Designing a minibinder against an Acidiphilium SnoaL-like protein

A surface rich in alanine offers a binder little to grip, while charged groups must give up some of their water to join an interface. This site on a SnoaL-like domain-containing protein from Acidiphilium posed both problems, mixing small nonpolar side chains with phenylalanines, arginines and an aspartate. The starting binder had 81 residues arranged in three helices.

Target sequence: MDNRTPDRSPSHLADAAKVFAAIDRQDAAAFASLFANNGMFVFGNAAPVIGPAAIRAAVTAFFAAIRELRHDIIDVWHVGDSVITQLTVLYRRRDGSVVSLPAATIWRVSDLGITDYRIYADLAPLVAPSD

Starting binder sequence: NRRERIFIRLGLKFLDVLAKLMNKLNDPNVSRRTIKTLAKVATKIYKKMKALVSEEDEEDFERAASPFKEVLEAVDRFLSQ

In silico complex, binder last:
Amino acid sequence: MDNRTPDRSPSHLADAAKVFAAIDRQDAAAFASLFANNGMFVFGNAAPVIGPAAIRAAVTAFFAAIRELRHDIIDVWHVGDSVITQLTVLYRRRDGSVVSLPAATIWRVSDLGITDYRIYADLAPLVAPSD
Amino acid sequence: NRRERIFIRLGLKFLDVLAKLMNKLNDPNVSRRTIKTLAKVATKIYKKMKALVSEEDEEDFERAASPFKEVLEAVDRFLSQ
Repeated sequence: MDNRTPDRSPSHLADAAKVFAAIDRQDAAAFASLFANNGMFVFGNAAPVIGPAAIRAAVTAFFAAIRELRHDIIDVWHVGDSVITQLTVLYRRRDGSVVSLPAATIWRVSDLGITDYRIYADLAPLVAPSD
Repeated sequence: NRRERIFIRLGLKFLDVLAKLMNKLNDPNVSRRTIKTLAKVATKIYKKMKALVSEEDEEDFERAASPFKEVLEAVDRFLSQ
């Protein structure tokens, strides 16, 4: 099904595969549009990012740093309004080398959009020298 | 290689600086000096990344980074007030 307009319904926002698809195609605008106006995005140890415009800018920076990324979902749990995901995330550097990292991403859904989205990952292997 | 290690670290720093800049643009008490400083740092990082990108990869890098232009326009509007 062609989903060219962002769908902010609670069921869409709780569907981890659909949320990660926006990220995996590096569509910063689509991903950011999923957030409530005061929604918060936290990527590891980076400063929290508030609101769709700021989130779009922040993820743009990361997409510029890599050639490709892909979320491989290991498991998903739904607890109240929270979506909890256990992942492996593949990153392709611009030299073509690949790093796969374990990660957890947790977000909360509301009628107004995603209210917080937190990525827990150790990114040290991504910045290490390629061998 | 060393170039790729430097590039990724610049990208993560870029994310952090852009996050701070955008948060500060929404802060009604922010100083013009703070915005100028963050924008200078962000632009410096962008230029360093661009200088490290191969000719082969430049088009994709510029596509991925293109929303940064909108950030700079927001900064320019803020500083023109």

All structures were computer models, and all effects on binding were predicted from them rather than measured. Each candidate was made from the best design so far, the incumbent, and compared with it. Changes always refer to the binder, and target residues are identified as such.

1. F14N, in helix 1, was predicted to diminish binding sharply. The phenylalanine had rested against target A61, whereas the asparagine variant could not be placed reliably on the target. A polar amide may be a poor neighbour for an alanine methyl group, which cannot replace its hydrogen bonds to water. The starting design remained the incumbent.

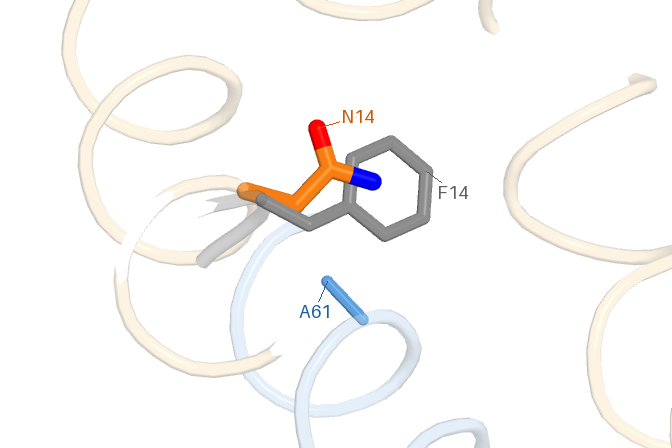
F14N beside target A61, with the old side chain in gray, the new one in orange and the target residue in blue. Here and below, any dashes link polar atoms that lie close in one sampled model; only those that persist from model to model count as bonds in the text.

2. With F14M, the design was predicted to bind worse. Methionine still touched target A61, but binder M22 lost target A57, and binder D57 lost its packing and salt bridge with target R94. Keeping the local contact was not enough, perhaps because the binder sat differently, and the change was dropped.

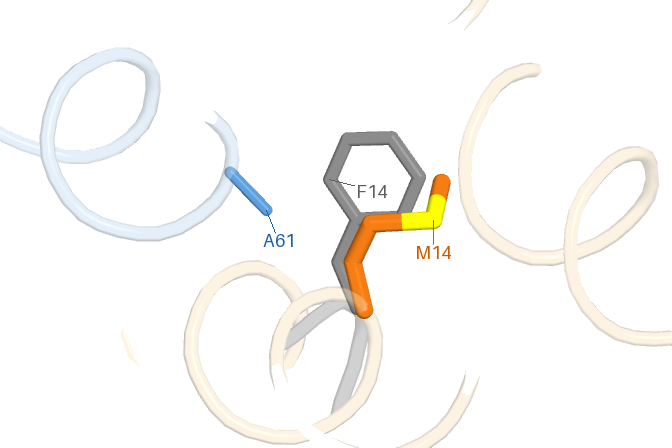
F14M beside target A61.

3. R5K+N23Q+F61M, spanning helices 1 and 3, was predicted to destabilize the complex greatly. Binder R5 had lain against target A128 and P129, binder N23 had hydrogen-bonded to the backbone of target P48 and I50, and binder F61 had touched target A64. Each change preserved broad chemical character, yet together they left no dependable binding arrangement, and none could be blamed individually.

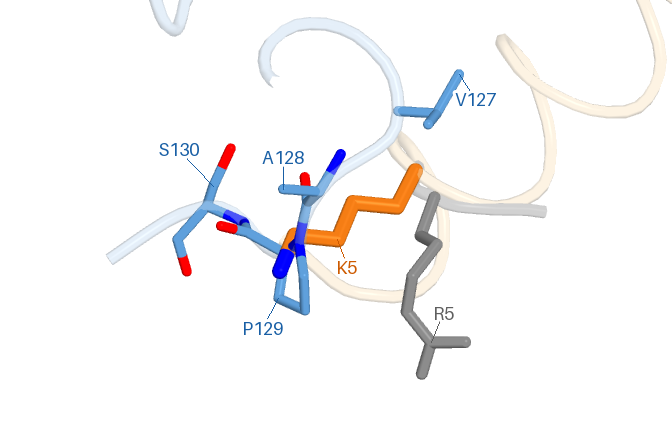
R5K near target V127, A128, P129 and S130, with the variant laid onto the earlier design's pose.

4. L15D+D16E+E70R was predicted to bind far worse. In helix 1, L15 had nestled among target F43, A58 and F62, and D16 had hydrogen-bonded to the backbone of target A47. In helix 3, E70 had paired with target R56. The variant's placement was uncertain. Putting a carboxylate into a nonpolar patch was plausibly costly, although that change was not tested alone.

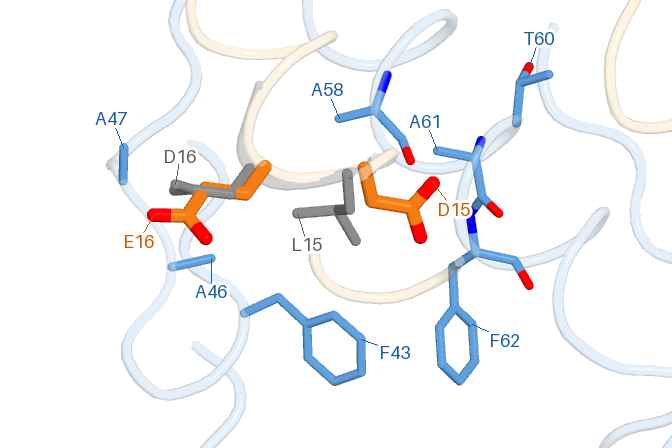
L15D and D16E, overlaid on the earlier design's pose, near target residues including F43, A47, A58 and F62.

5. A65D, in helix 3, was predicted to diminish binding substantially. The alanine had only grazed target T60 and A64, and aspartate found no consistent partner. Elsewhere, binder M22 lost target A57 and binder M49 lost target A65, while binder N1, A19 and P67 gained contacts. This mixed rearrangement did not clearly explain so large a penalty.

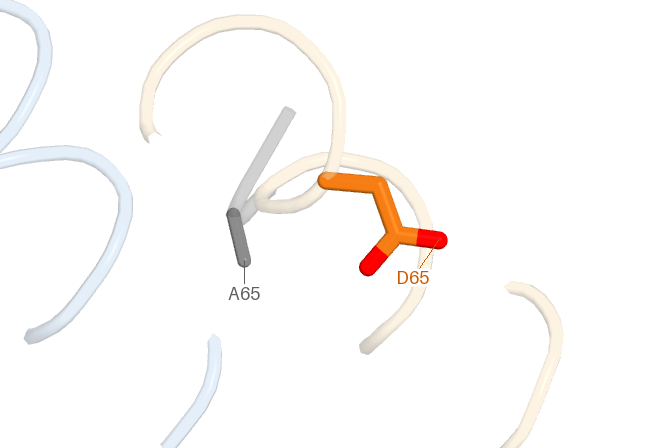
A65D, with the old binder laid onto the new pose and no target residue close enough to draw.

6. The charge reversal E70K was predicted to destabilize the complex severely. Glutamate had formed a salt bridge from helix 3 to target R56, whereas lysine made no lasting target contact. Binder D60 also lost its bridge to target R94, and binder M22 lost target A57. Positive charge near an arginine may have cost more than the missing pair alone.

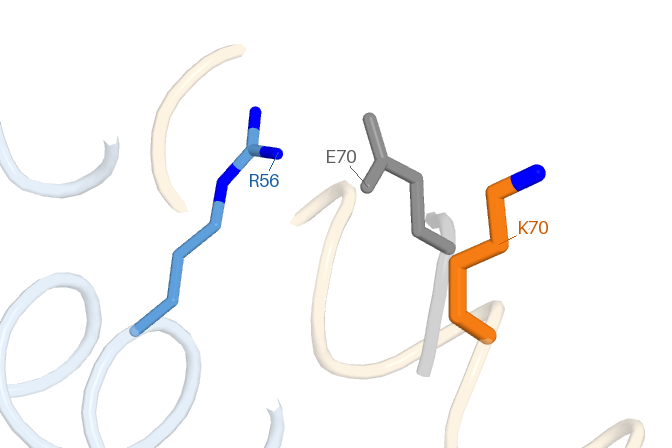
E70K with target R56.

7. With P67W, in helix 3, the design was predicted to bind much worse. Proline had sat against target T60, and with tryptophan no trustworthy arrangement emerged. The bulky double ring may have been hard to accommodate against the target helix. The starting design was still the incumbent.

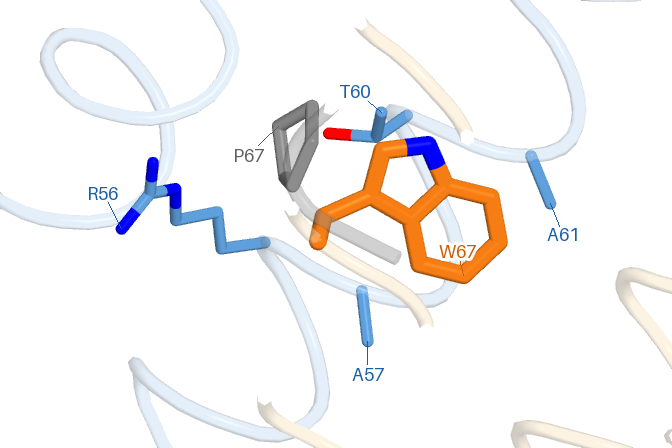
P67W near target R56, A57, T60 and A61.

8. E4M, near the start of helix 1, was predicted to boost binding. Glutamate had touched target R94 and D95 and hydrogen-bonded to the backbone of the former, but its negative charge lay close to that of the latter. Methionine lay along target R93, R94 and D95. Relief of repulsion and broader packing probably outweighed the lost hydrogen bond and the contacts surrendered by binder L12 and M22. This candidate became the incumbent.

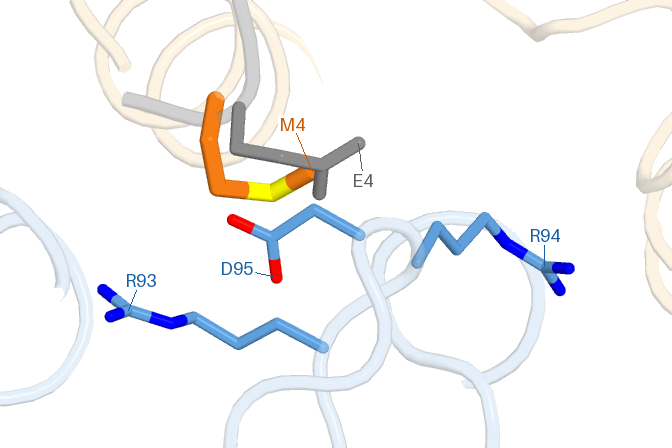
E4M beside target R93, R94 and D95.

9. N1S+D57E+P67Y was predicted to stabilize the complex. In helix 3, tyrosine reached across target R56, A57 and T60, where proline had met only T60, and binder E57 kept the salt bridges to target R67 and R94. The binder's first residue remained marginal. Binder E70 lost its bridge to target R56, which was evidently dispensable here, and binder F61 lost contact with target R94. Wider packing by tyrosine was a plausible contributor, but the gain belonged to the set, and all three changes were carried forward.

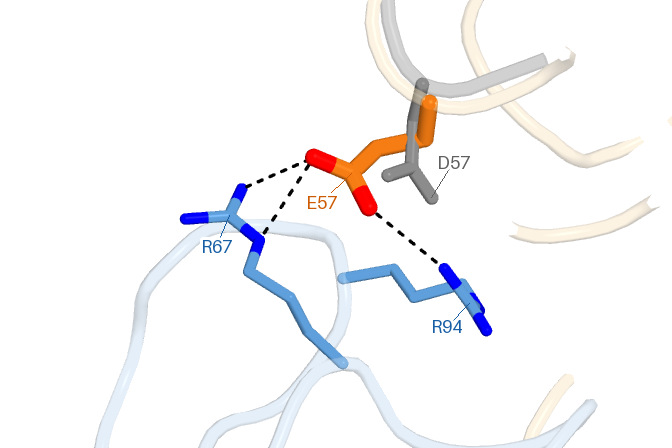
D57E with target R67 and R94.

10. F14A was predicted to leave binding about the same. Alanine only brushed target A61, but binder F68 now reached that residue, and binder L12 and M22 gained packing, while binder R63 and A64 lost contacts. Neighbours may have compensated for a small nonpolar residue more readily than for asparagine or methionine, although those were tried in an earlier design. The incumbent kept F14.

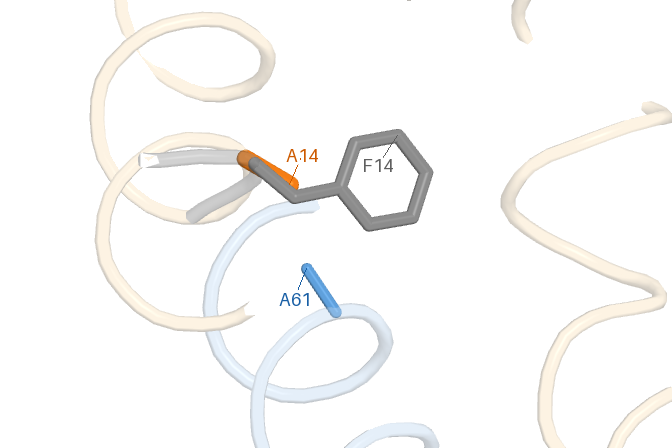
F14A beside target A61.

11. With L15M, in helix 1, the design was predicted to bind better. In the incumbent, leucine touched target F43 and A58. Methionine kept both and also reached target A61 and F62. Its longer, unbranched side chain probably followed this nonpolar surface more closely, and the candidate became the new incumbent.

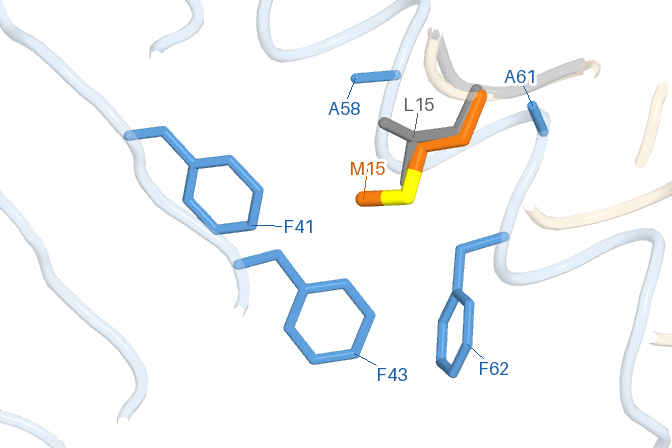
L15M among target F41, F43, A58, A61 and F62.

12. Y67Q was predicted to diminish binding. Glutamine retained contact with target R56 and T60 and added a hydrogen bond to the latter, but lost target A57. Even the return of the bridge between binder E70 and target R56 did not compensate. Tyrosine stayed, its single ring perhaps covering this surface better than glutamine without the bulk of tryptophan.

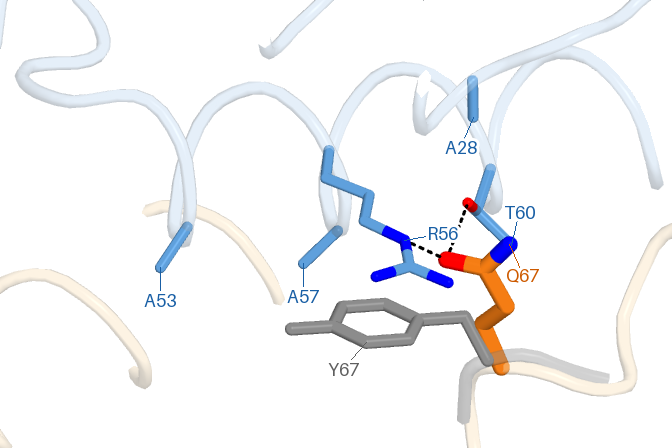
Y67Q near target A28, A53, R56, A57 and T60.

13. E57R, in helix 3, was predicted to destabilize the complex greatly. Glutamate had bridged target R67 and R94. Arginine lost both bridges and lay against target R67, bringing like charges together, while binder D60 also lost its bridge to target R94. Exchanging attraction for repulsion was the likely cause.

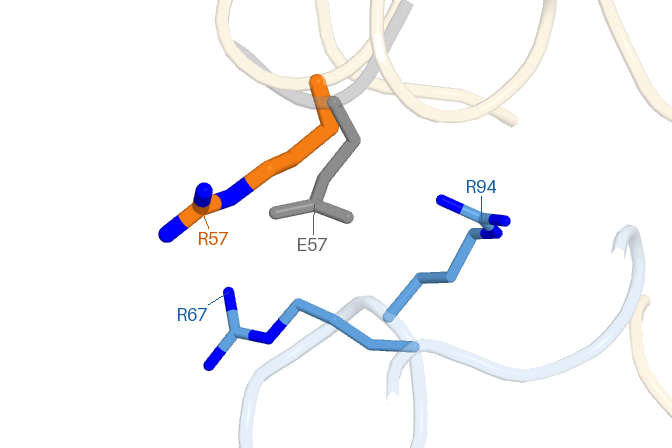
E57R with target R67 and R94.

14. M49A+E57A+R63K was predicted to bind far worse. In helix 2, A49 no longer reached target A65. In helix 3, A57 touched target R94 but could form no salt bridges, and K63 lost the hydrogen bond to target Q26. Binder F61 and A64 also parted from target A64. Contacts gained elsewhere did not make up the deficit, which could not be assigned to one change.

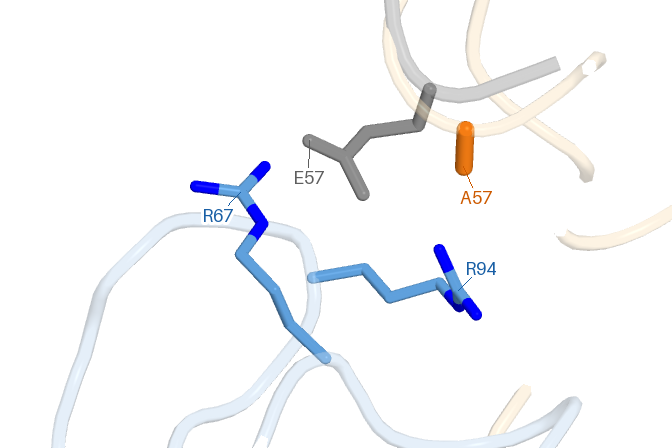
E57A with target R67 and R94.

15. E57F was predicted to diminish binding sharply. Phenylalanine rested against target R67 but replaced neither salt bridge, and binder A64 lost contact with target A64. Because a neutral ring also fared badly, the result suggested that this position needed negative charge, beyond simply avoiding positive charge. Glutamate was retained.

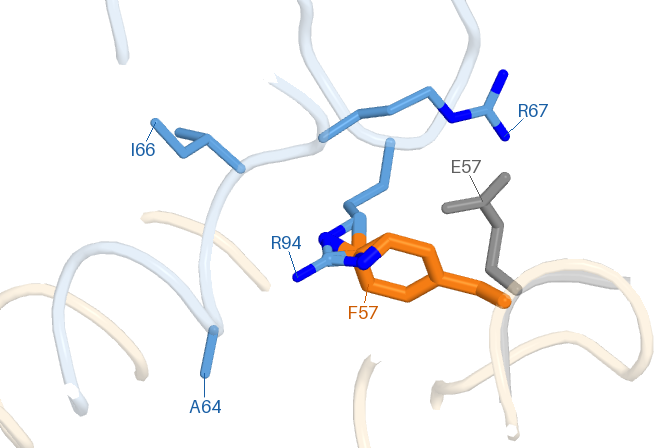
E57F near target A64, I66, R67 and R94.

16. E57D+D60E+F61Y, all in helix 3, was predicted to destabilize the complex. Both acids kept their salt bridges, and tyrosine touched target A64 as phenylalanine had. However, the shorter binder D57 no longer packed against target R94, and binder R5 lost target V127. Side-chain geometry may have mattered alongside charge, but the contacts did not single out a cause.

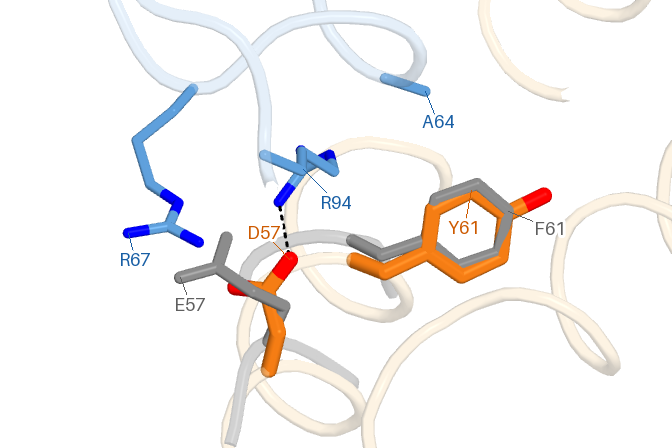
E57D and F61Y near target A64, R67 and R94.

17. V71M, in helix 3, was predicted to leave the stability of the complex essentially unchanged. Valine had made no regular target contact, whereas methionine reached target A57, and binder L18 gained target A61. The added contacts brought no evident benefit, so the incumbent stood.

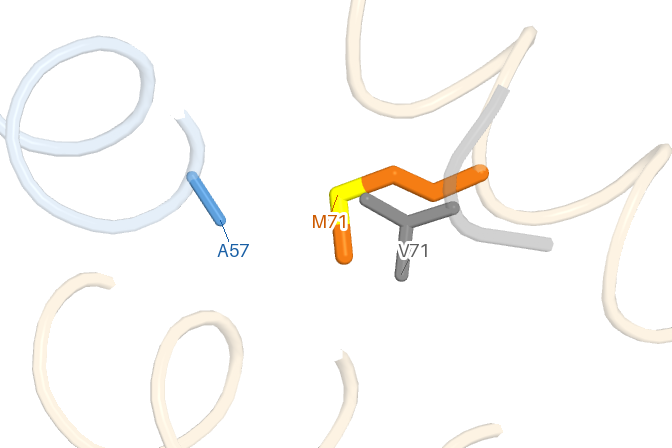
V71M beside target A57.

The best design overall was candidate 11, which carried N1S+E4M+L15M+D57E+P67Y and was predicted to bind far better than the starting binder, with a confidently modelled interface.

Final binder sequence: SRRMRIFIRLGLKFMDVLAKLMNKLNDPNVSRRTIKTLAKVATKIYKKMKALVSEEEEEDFERAASYFKEVLEAVDRFLSQ

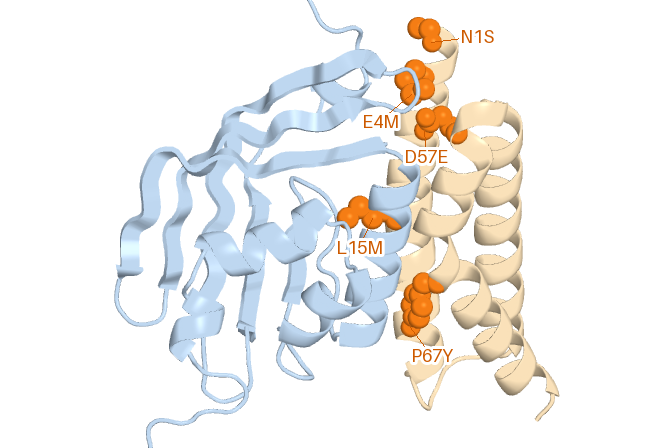
The whole final complex, with the target in pale blue, the binder in pale orange and side chains that differ from the start as orange spheres.

The predictions favored a largely nonpolar face on helix 1, with methionine at binder position 15 against target F43, A58, A61 and F62, supported by binder I8, L12, L18, A19 and M22. At binder position 4, beside target D95, they preferred uncharged methionine to an acid. Binder position 14 accepted phenylalanine or alanine, while asparagine and methionine were disfavored where tested.

On helix 3, the predictions favored acidic side chains facing the target's arginines, above all binder E57 bridging target R67 and R94, accompanied by binder D60. They also favored tyrosine at binder position 67, lying across target R56, A57 and T60. On the binder, they argued against removing the charge at 57, and against aspartate at 65, tryptophan or glutamine at 67, and lysine at 70. Overall, they rewarded well-fitted nonpolar packing with complementary charge beside it, and an extra contact alone did not ensure better predicted binding.